How does a protein grip a surface where greasy and charged groups lie side by side? The target here, a cytochrome c domain-containing protein from Leptospiraceae, presents nonpolar helix side chains bordered by arginines, glutamates and a histidine. The binder is a nanobody.

Target: MKYLLAMPFVLLLSCTSAQVKTKDDARAAEIWLAACSFCHGVDGKPPAEWADKGMRKFGTFGMKMGFFFGGDKMRAGIARTIAEGKGTEMRPFKGHLTDAEIAALVRHIESL

Starting binder: EVQLVESGGGLVQAGGSLRLSCVASGITSSLDFVAWYRQPPGNERDWVATIWDGKTNLADSVKGRFTVSRDNAKNTLYLQMNSLEPEDTATYYCWDFDRNIWGQGTLVTVSS

Structure prediction before any mutation:
């Protein structure tokens, strides 16, 4: 008799968590396509033009290990690069993206 | 309040051309960062083109066929679509990156 009361509660918790994360991920995916992908690639694998200039691949085993061991330090470093830019080819996004949007992009990169 | 209105869609034969417009209203400054997306019937939105600070980027699937431009005096974006293919059939949206505002869309149907 007690088994029937537990099942609905689990489903409700799952739906709530997914909706919040999906909103942030959807925004980051839109930004990624429009502002990032033409250099970094949709999947984090740069087009030949940019790969030939030494553009780093994302989603590699080495990067996954970097996130695992570096944790928030690695995430903060990527966030800083997005905000402040790098060299002459990656423009700063400070003033165009909020801190929350930059954090969502870091999660997007981590998920590649 | 800022609104984006797309126009210029319609029915066109394969190999034909259309010019889409996106007019911004309720804005007193130029749009700094804007993009075109399209949503094919039954599919997710897909990126087509971006203008940011006078620089343009096009998705690989439309390079050589589409051109994007902006008239800052009119707060208007244009998408010139040539050599249209049935695969270009979609609702086309313009997007203001900084304000995260989408237009209502204009339907383009390319018949074979």

All structures are computer models, and all binding effects are predicted from them, not measured. Numbering runs sequentially along each chain, without an antibody scheme. Changes are always in the binder, and each mutant is compared with the parent sequence, the best design so far. CDR1, CDR2 and CDR3 are the binder's variable loops.

## Mutant 1

Problem: In CDR1, Ala35 grazes target Ala34; in CDR3, Asp98 hydrogen-bonds to target His96. Should alanine 35 to valine with aspartate 98 to tyrosine be a priority?

Solution: No, predicted binding falls. The model finds no reliable pose. Either larger side chain might crowd the interface.

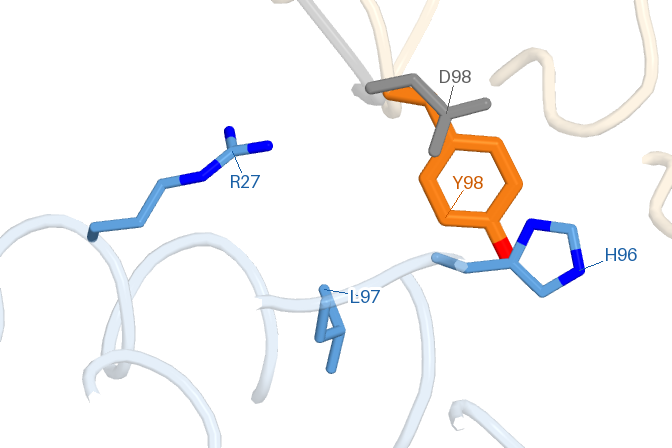
Aspartate 98 to tyrosine near target Arg27, His96 and Leu97, with the old side chain gray, the new orange and the target blue. Only one of the repeated predictions is pictured each time, with dashes for its possible hydrogen bonds; the text follows the consensus of the predictions, so the two can differ.

## Mutant 2

Problem: Phe97 in CDR3 rests against target His96 and Leu97. What does phenylalanine 97 to tryptophan do to affinity?

Solution: It lowers predicted affinity, and the binder's placement becomes uncertain. The double ring may be too bulky here.

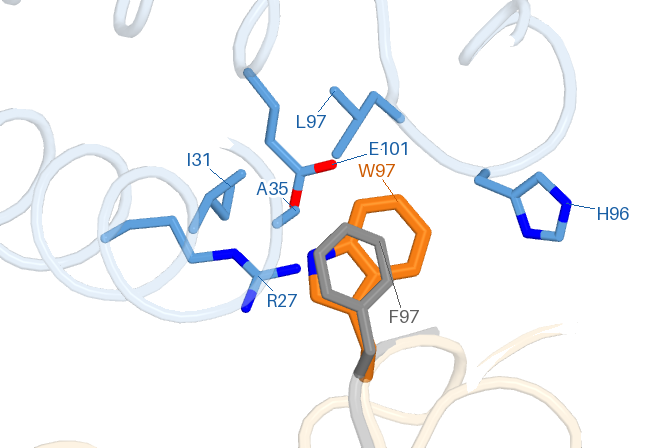
Phenylalanine 97 to tryptophan, overlaid on the parent pose near target Arg27, His96 and Leu97.

## Mutant 3

Problem: Thr50 in CDR2 hydrogen-bonds to the backbone of target Ala34, while Phe97 and Asp98 meet target His96. Do threonine 50 to aspartate, phenylalanine 97 to valine and aspartate 98 to glutamate together weaken or strengthen association?

Solution: They weaken it greatly in the prediction, leaving no dependable pose. Aspartate normally cannot donate a hydrogen bond as threonine does, but any of these changes could be responsible.

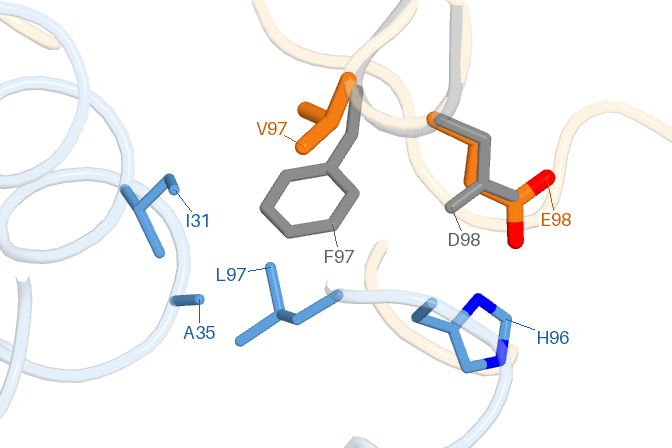
Phenylalanine 97 to valine and aspartate 98 to glutamate, overlaid on the parent pose near target His96 and Leu97.

## Mutant 4

Problem: Phe97 still lies against target His96 and Leu97. Would phenylalanine 97 to isoleucine make a stronger or weaker binder?

Solution: A much stronger one, as modelled, and this becomes the parent sequence. The Ile97 backbone hydrogen-bonds to target Arg27. Binder Phe33 now reaches target Phe93 and His96, and binder Tyr37 reaches target Glu30. The smaller nonpolar side chain probably lets its neighbors settle closer.

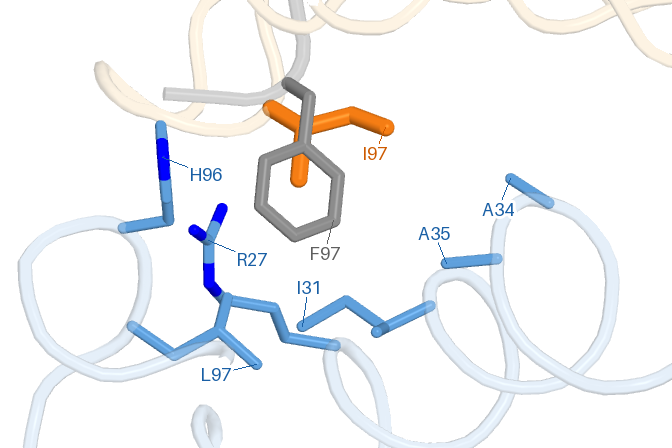
Phenylalanine 97 to isoleucine among target Arg27, Ile31, His96 and Leu97.

## Mutant 5

Problem: Phe33 in CDR1 touches target Ala35, Phe93 and His96. In CDR2, Thr50 bonds to target Ala34 and Asn57 meets target Phe38. How would phenylalanine 33 to asparagine, threonine 50 to asparagine and asparagine 57 to arginine alter the interaction?

Solution: They are expected to weaken it sharply, and no clear pose emerges. Losing the ring's nonpolar contacts is one plausible cause.

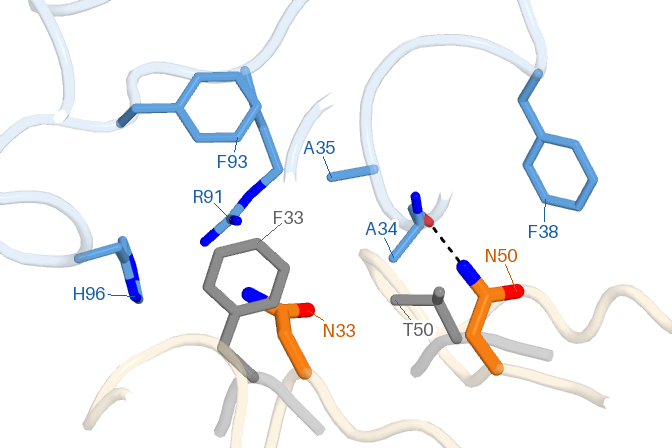
Phenylalanine 33 and threonine 50, each changed to asparagine, near target Ala34, Ala35 and Phe93.

## Mutant 6

Problem: Asp53 in CDR2 lies against target Arg91 and forms a salt bridge with it. Is binding lost with aspartate 53 to serine?

Solution: No, predicted binding is about the same, and the parent sequence stays. Serine hydrogen-bonds to Arg91, so a neutral polar partner seems sufficient.

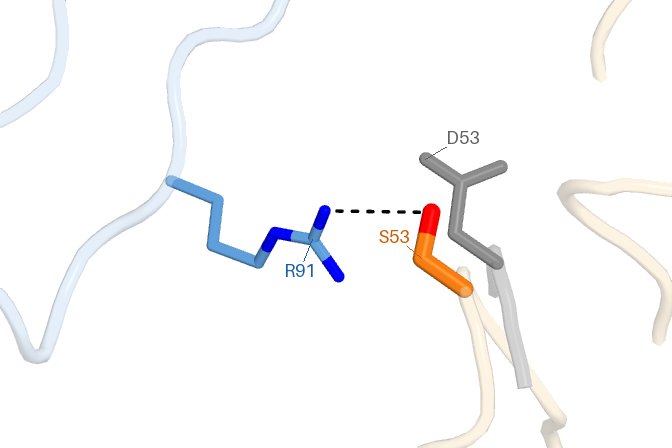
Aspartate 53 to serine beside target Arg91.

## Mutant 7

Problem: Phe33 spans target Ala35, Phe93 and His96. Does phenylalanine 33 to valine deserve priority?

Solution: No, computed binding falls steeply, with no trustworthy pose. Valine is nonpolar too, but probably too short to bridge the target's helix and loop.

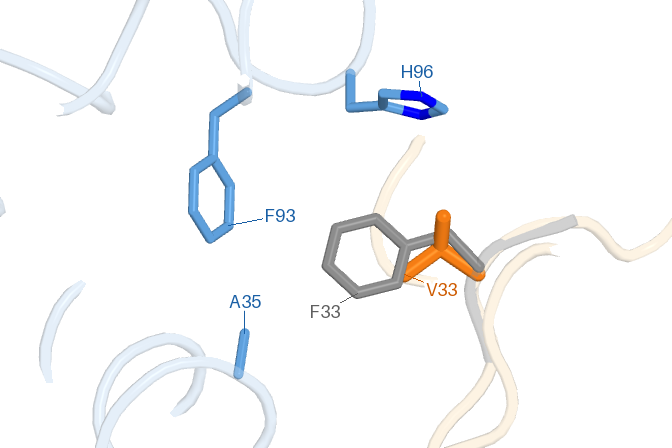
Phenylalanine 33 to valine, overlaid on the parent pose near target Ala35, Phe93 and His96.

## Mutant 8

Problem: Thr50 bonds to target Ala34, Asn57 touches target Phe38, and Trp95 in CDR3 covers target Arg27, Glu30 and Ile31. What do threonine 50 to aspartate, asparagine 57 to serine and tryptophan 95 to tyrosine do to affinity?

Solution: They lower predicted affinity greatly, and the pose is unresolved. Aspartate 50 recurs in a poor mutant, but again it is not tested alone.

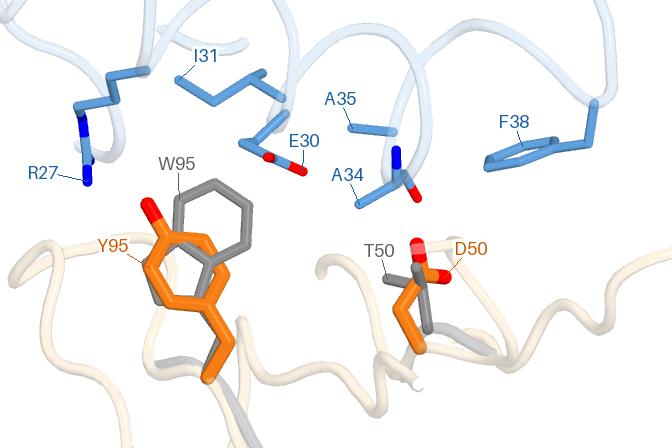
Tryptophan 95 to tyrosine and threonine 50 to aspartate, overlaid on the parent pose near target Glu30, Ile31 and Ala34.

## Mutant 9

Problem: Phe33 contacts target Ala35, Phe93 and His96, and Thr50 bonds to target Ala34. Do phenylalanine 33 to tyrosine and threonine 50 to phenylalanine weaken or strengthen association?

Solution: They weaken modelled association severely, without a convincing pose. Tyrosine's hydroxyl may fit badly, or phenylalanine may crowd the helix while removing a hydrogen bond.

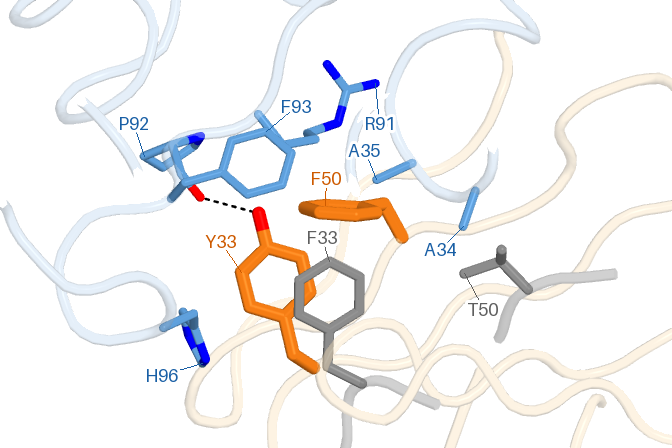
Phenylalanine 33 to tyrosine and threonine 50 to phenylalanine near target Ala34, Ala35 and Phe93.

## Mutant 10

Problem: Asn57 touches target Phe38, and Asp98 nestles against target His96 with a hydrogen bond. Would asparagine 57 to histidine with aspartate 98 to serine bind more strongly or weakly?

Solution: More strongly, by prediction, and both enter the parent sequence. His57 keeps Phe38 and adds a hydrogen bond to target Arg91. Ser98 preserves the His96 contacts, while binder Trp95 loses target Arg27. This mutant alone cannot apportion the credit.

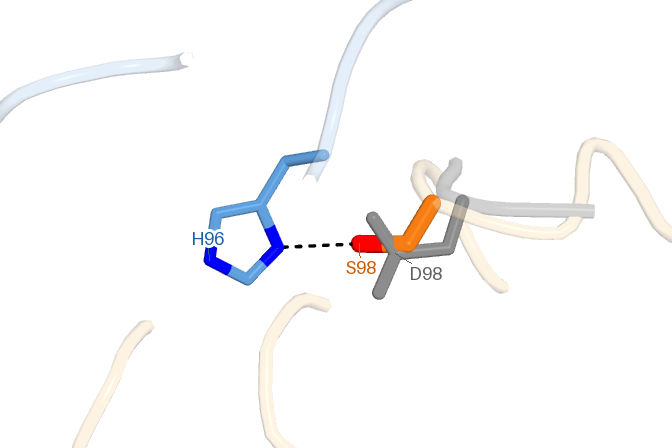
Aspartate 98 to serine beside target His96.

## Mutant 11

Problem: Ser98 touches and hydrogen-bonds to target His96. How would returning serine 98 to aspartate affect the interaction?

Solution: It is predicted to weaken it, so serine itself matters. Aspartate makes the same contacts, and binder Arg45 even gains a salt bridge to target Glu30. Contacts do not explain the loss; partly burying a charge may be costly.

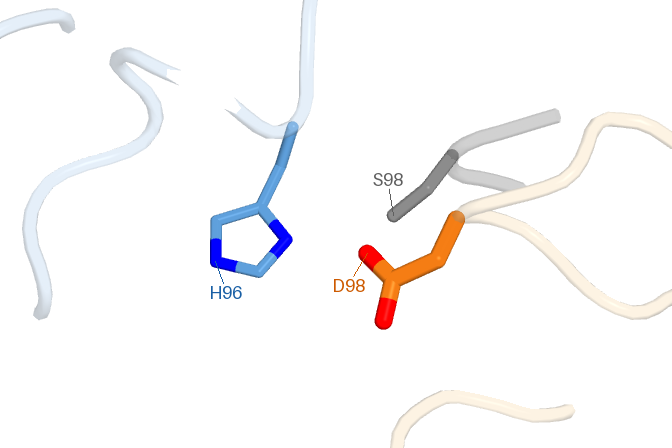
Serine 98 to aspartate beside target His96.

## Mutant 12

Problem: Lys55 in CDR2 only brushes target Arg91. Is binding lost with lysine 55 to tyrosine?

Solution: Yes, predicted binding declines. Tyrosine lies against Arg91, and this added contact leaves the decline unexplained.

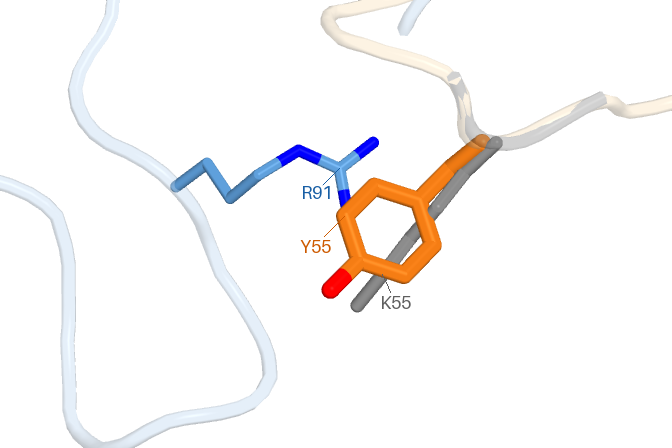
Lysine 55 to tyrosine beside target Arg91.

## Mutant 13

Problem: Lys55 makes only glancing contact with target Arg91. Should lysine 55 to aspartate be prioritized?

Solution: Not particularly; predicted binding is essentially unchanged, and lysine stays. Asp55 forms a salt bridge with Arg91, as binder Arg45 does with target Glu30. Such pairs may barely repay the cost of displacing water.

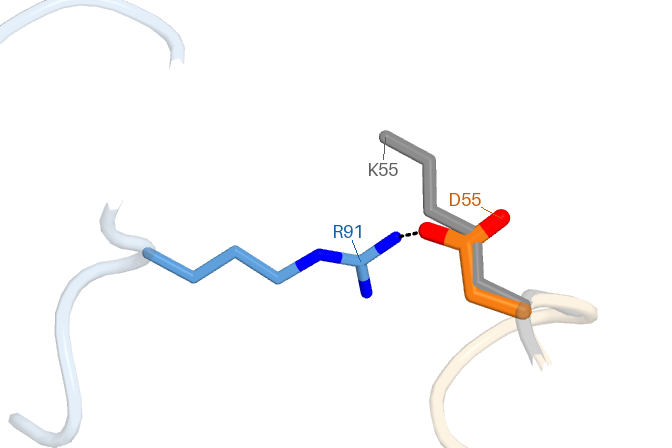
Lysine 55 to aspartate beside target Arg91.

## Mutant 14

Problem: Ile97 lightly touches target Ile31, Ala34, His96 and Leu97. What does isoleucine 97 to threonine do to affinity?

Solution: It lowers computed affinity sharply. The backbone still bonds to target Arg27, so the side chain is the likely cause: a hydroxyl suits these largely nonpolar surroundings poorly.

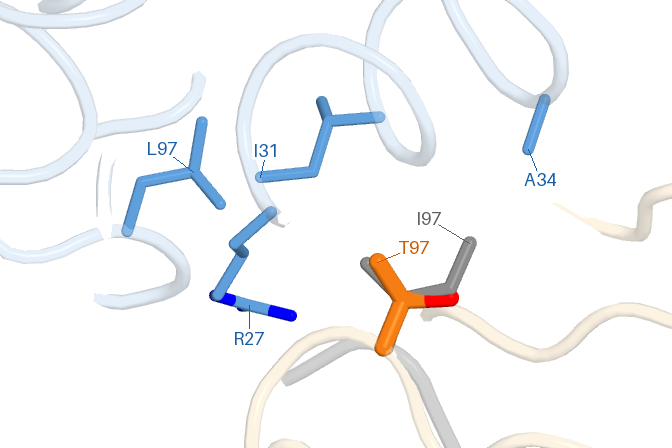
Isoleucine 97 to threonine among target Arg27, Ile31, Ala34 and Leu97.

## Mutant 15

Problem: His57 contacts target Phe38 and Arg91, Ser98 bonds to target His96, and Asn100 in CDR3 touches target Arg27. Do histidine 57 to asparagine, serine 98 to phenylalanine and asparagine 100 to threonine weaken or strengthen association?

Solution: They weaken predicted association greatly, and no pose is credible. Phenylalanine cannot make serine's hydrogen bond, though the other changes may contribute.

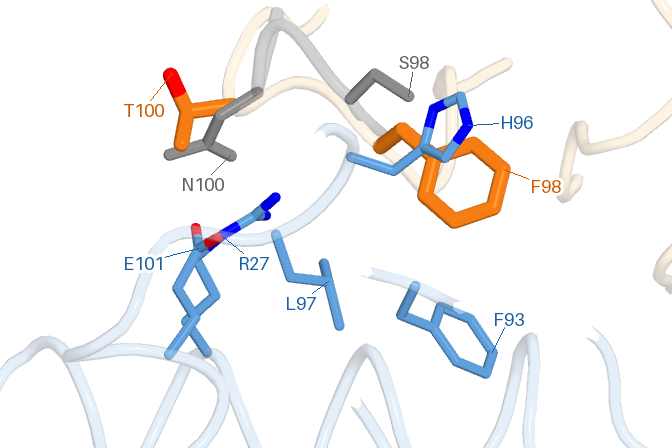
Serine 98 to phenylalanine and asparagine 100 to threonine near target Arg27, His96 and Leu97.

## Mutant 16

Problem: In CDR2, Lys55 skims target Arg91, while Gly54 and Leu58 make no lasting contact. Would glycine 54 to proline, lysine 55 to arginine and leucine 58 to tyrosine give a stronger or weaker binder?

Solution: Stronger, as modelled, and all join the parent sequence. Arg55 hydrogen-bonds to the backbone of target Thr88 and Glu89, and lies against Arg91 despite their like charges. Binder Asp53 gains a backbone hydrogen bond to Arg91. Pro54 grazes Arg91 and may stiffen the loop, while Tyr58 has no steady partner. Their separate contributions are unknown.

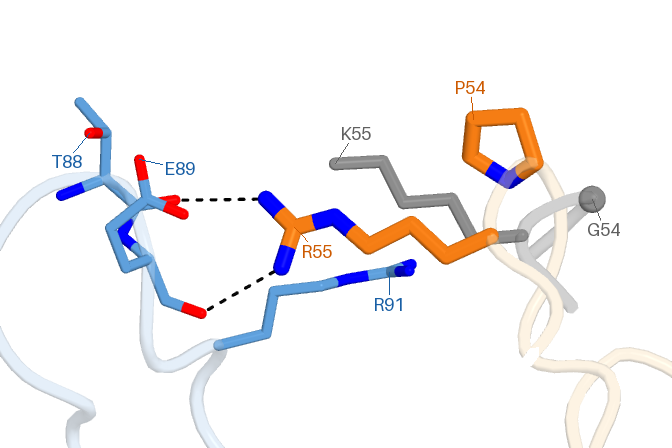
Lysine 55 to arginine and glycine 54 to proline near target Thr88, Glu89 and Arg91.

## Mutant 17

Problem: Phe33 still meets target Ala35, Phe93 and His96. How would phenylalanine 33 to serine alter the interaction?

Solution: It is expected to weaken it greatly. Serine holds no steady contact. Binder Asp32 gains a hydrogen bond to target His96, and binder Arg55 leaves target Arg91 and forms a salt bridge with target Glu89. These apparently cannot replace the ring.

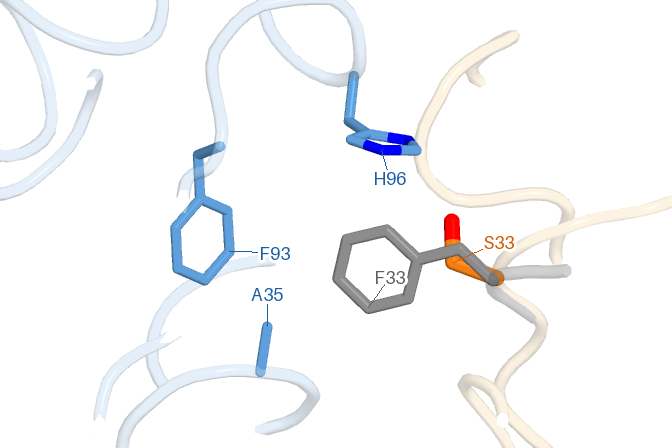
Phenylalanine 33 to serine near target Ala35, Phe93 and His96.

## What the predictions favor

Mutant 16 is the best design, predicted to bind far better than the start, with a confidently modelled interface. It carries Pro54, Arg55, His57, Tyr58, Ile97 and Ser98.

Final binder: EVQLVESGGGLVQAGGSLRLSCVASGITSSLDFVAWYRQPPGNERDWVATIWDPRTHYADSVKGRFTVSRDNAKNTLYLQMNSLEPEDTATYYCWDISRNIWGQGTLVTVSS

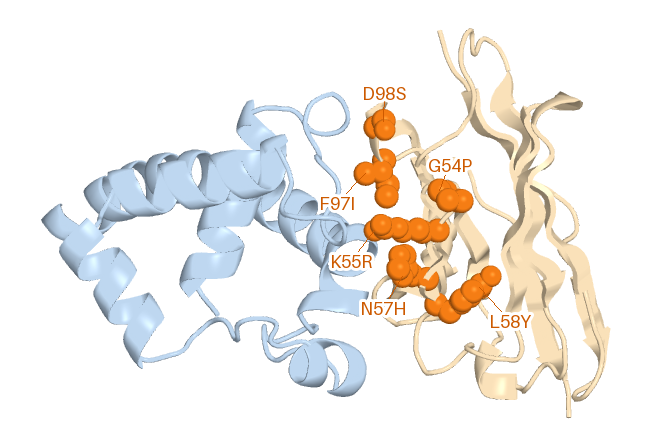
The final complex, with the target pale blue, the binder pale orange and side chains that differ from the start as orange spheres.

The predictions favor phenylalanine at binder position 33, a medium-sized nonpolar isoleucine at 97, and a small, neutral serine at 98 beside target His96. Binder Tyr37, Trp47, Trp95 and Trp102 cover the target helix, Thr50 bonds to its backbone, and Asn100 bonds to target Arg27. Around target Arg91, the best design combines binder Trp52, Asp53, Pro54, Arg55 and His57. Support for these helix and loop partners comes mainly from contacts and combined changes.

The predictions argue against shrinking Phe33, placing aromatic rings or threonine at 97, and using aspartate at 98 or tyrosine at 55. Every mutant replacing Thr50 fares much worse, though always alongside other changes. Salt bridges to target Arg91 bring no clear predicted advantage; close nonpolar fit and well-placed hydrogen bonds appear to matter more.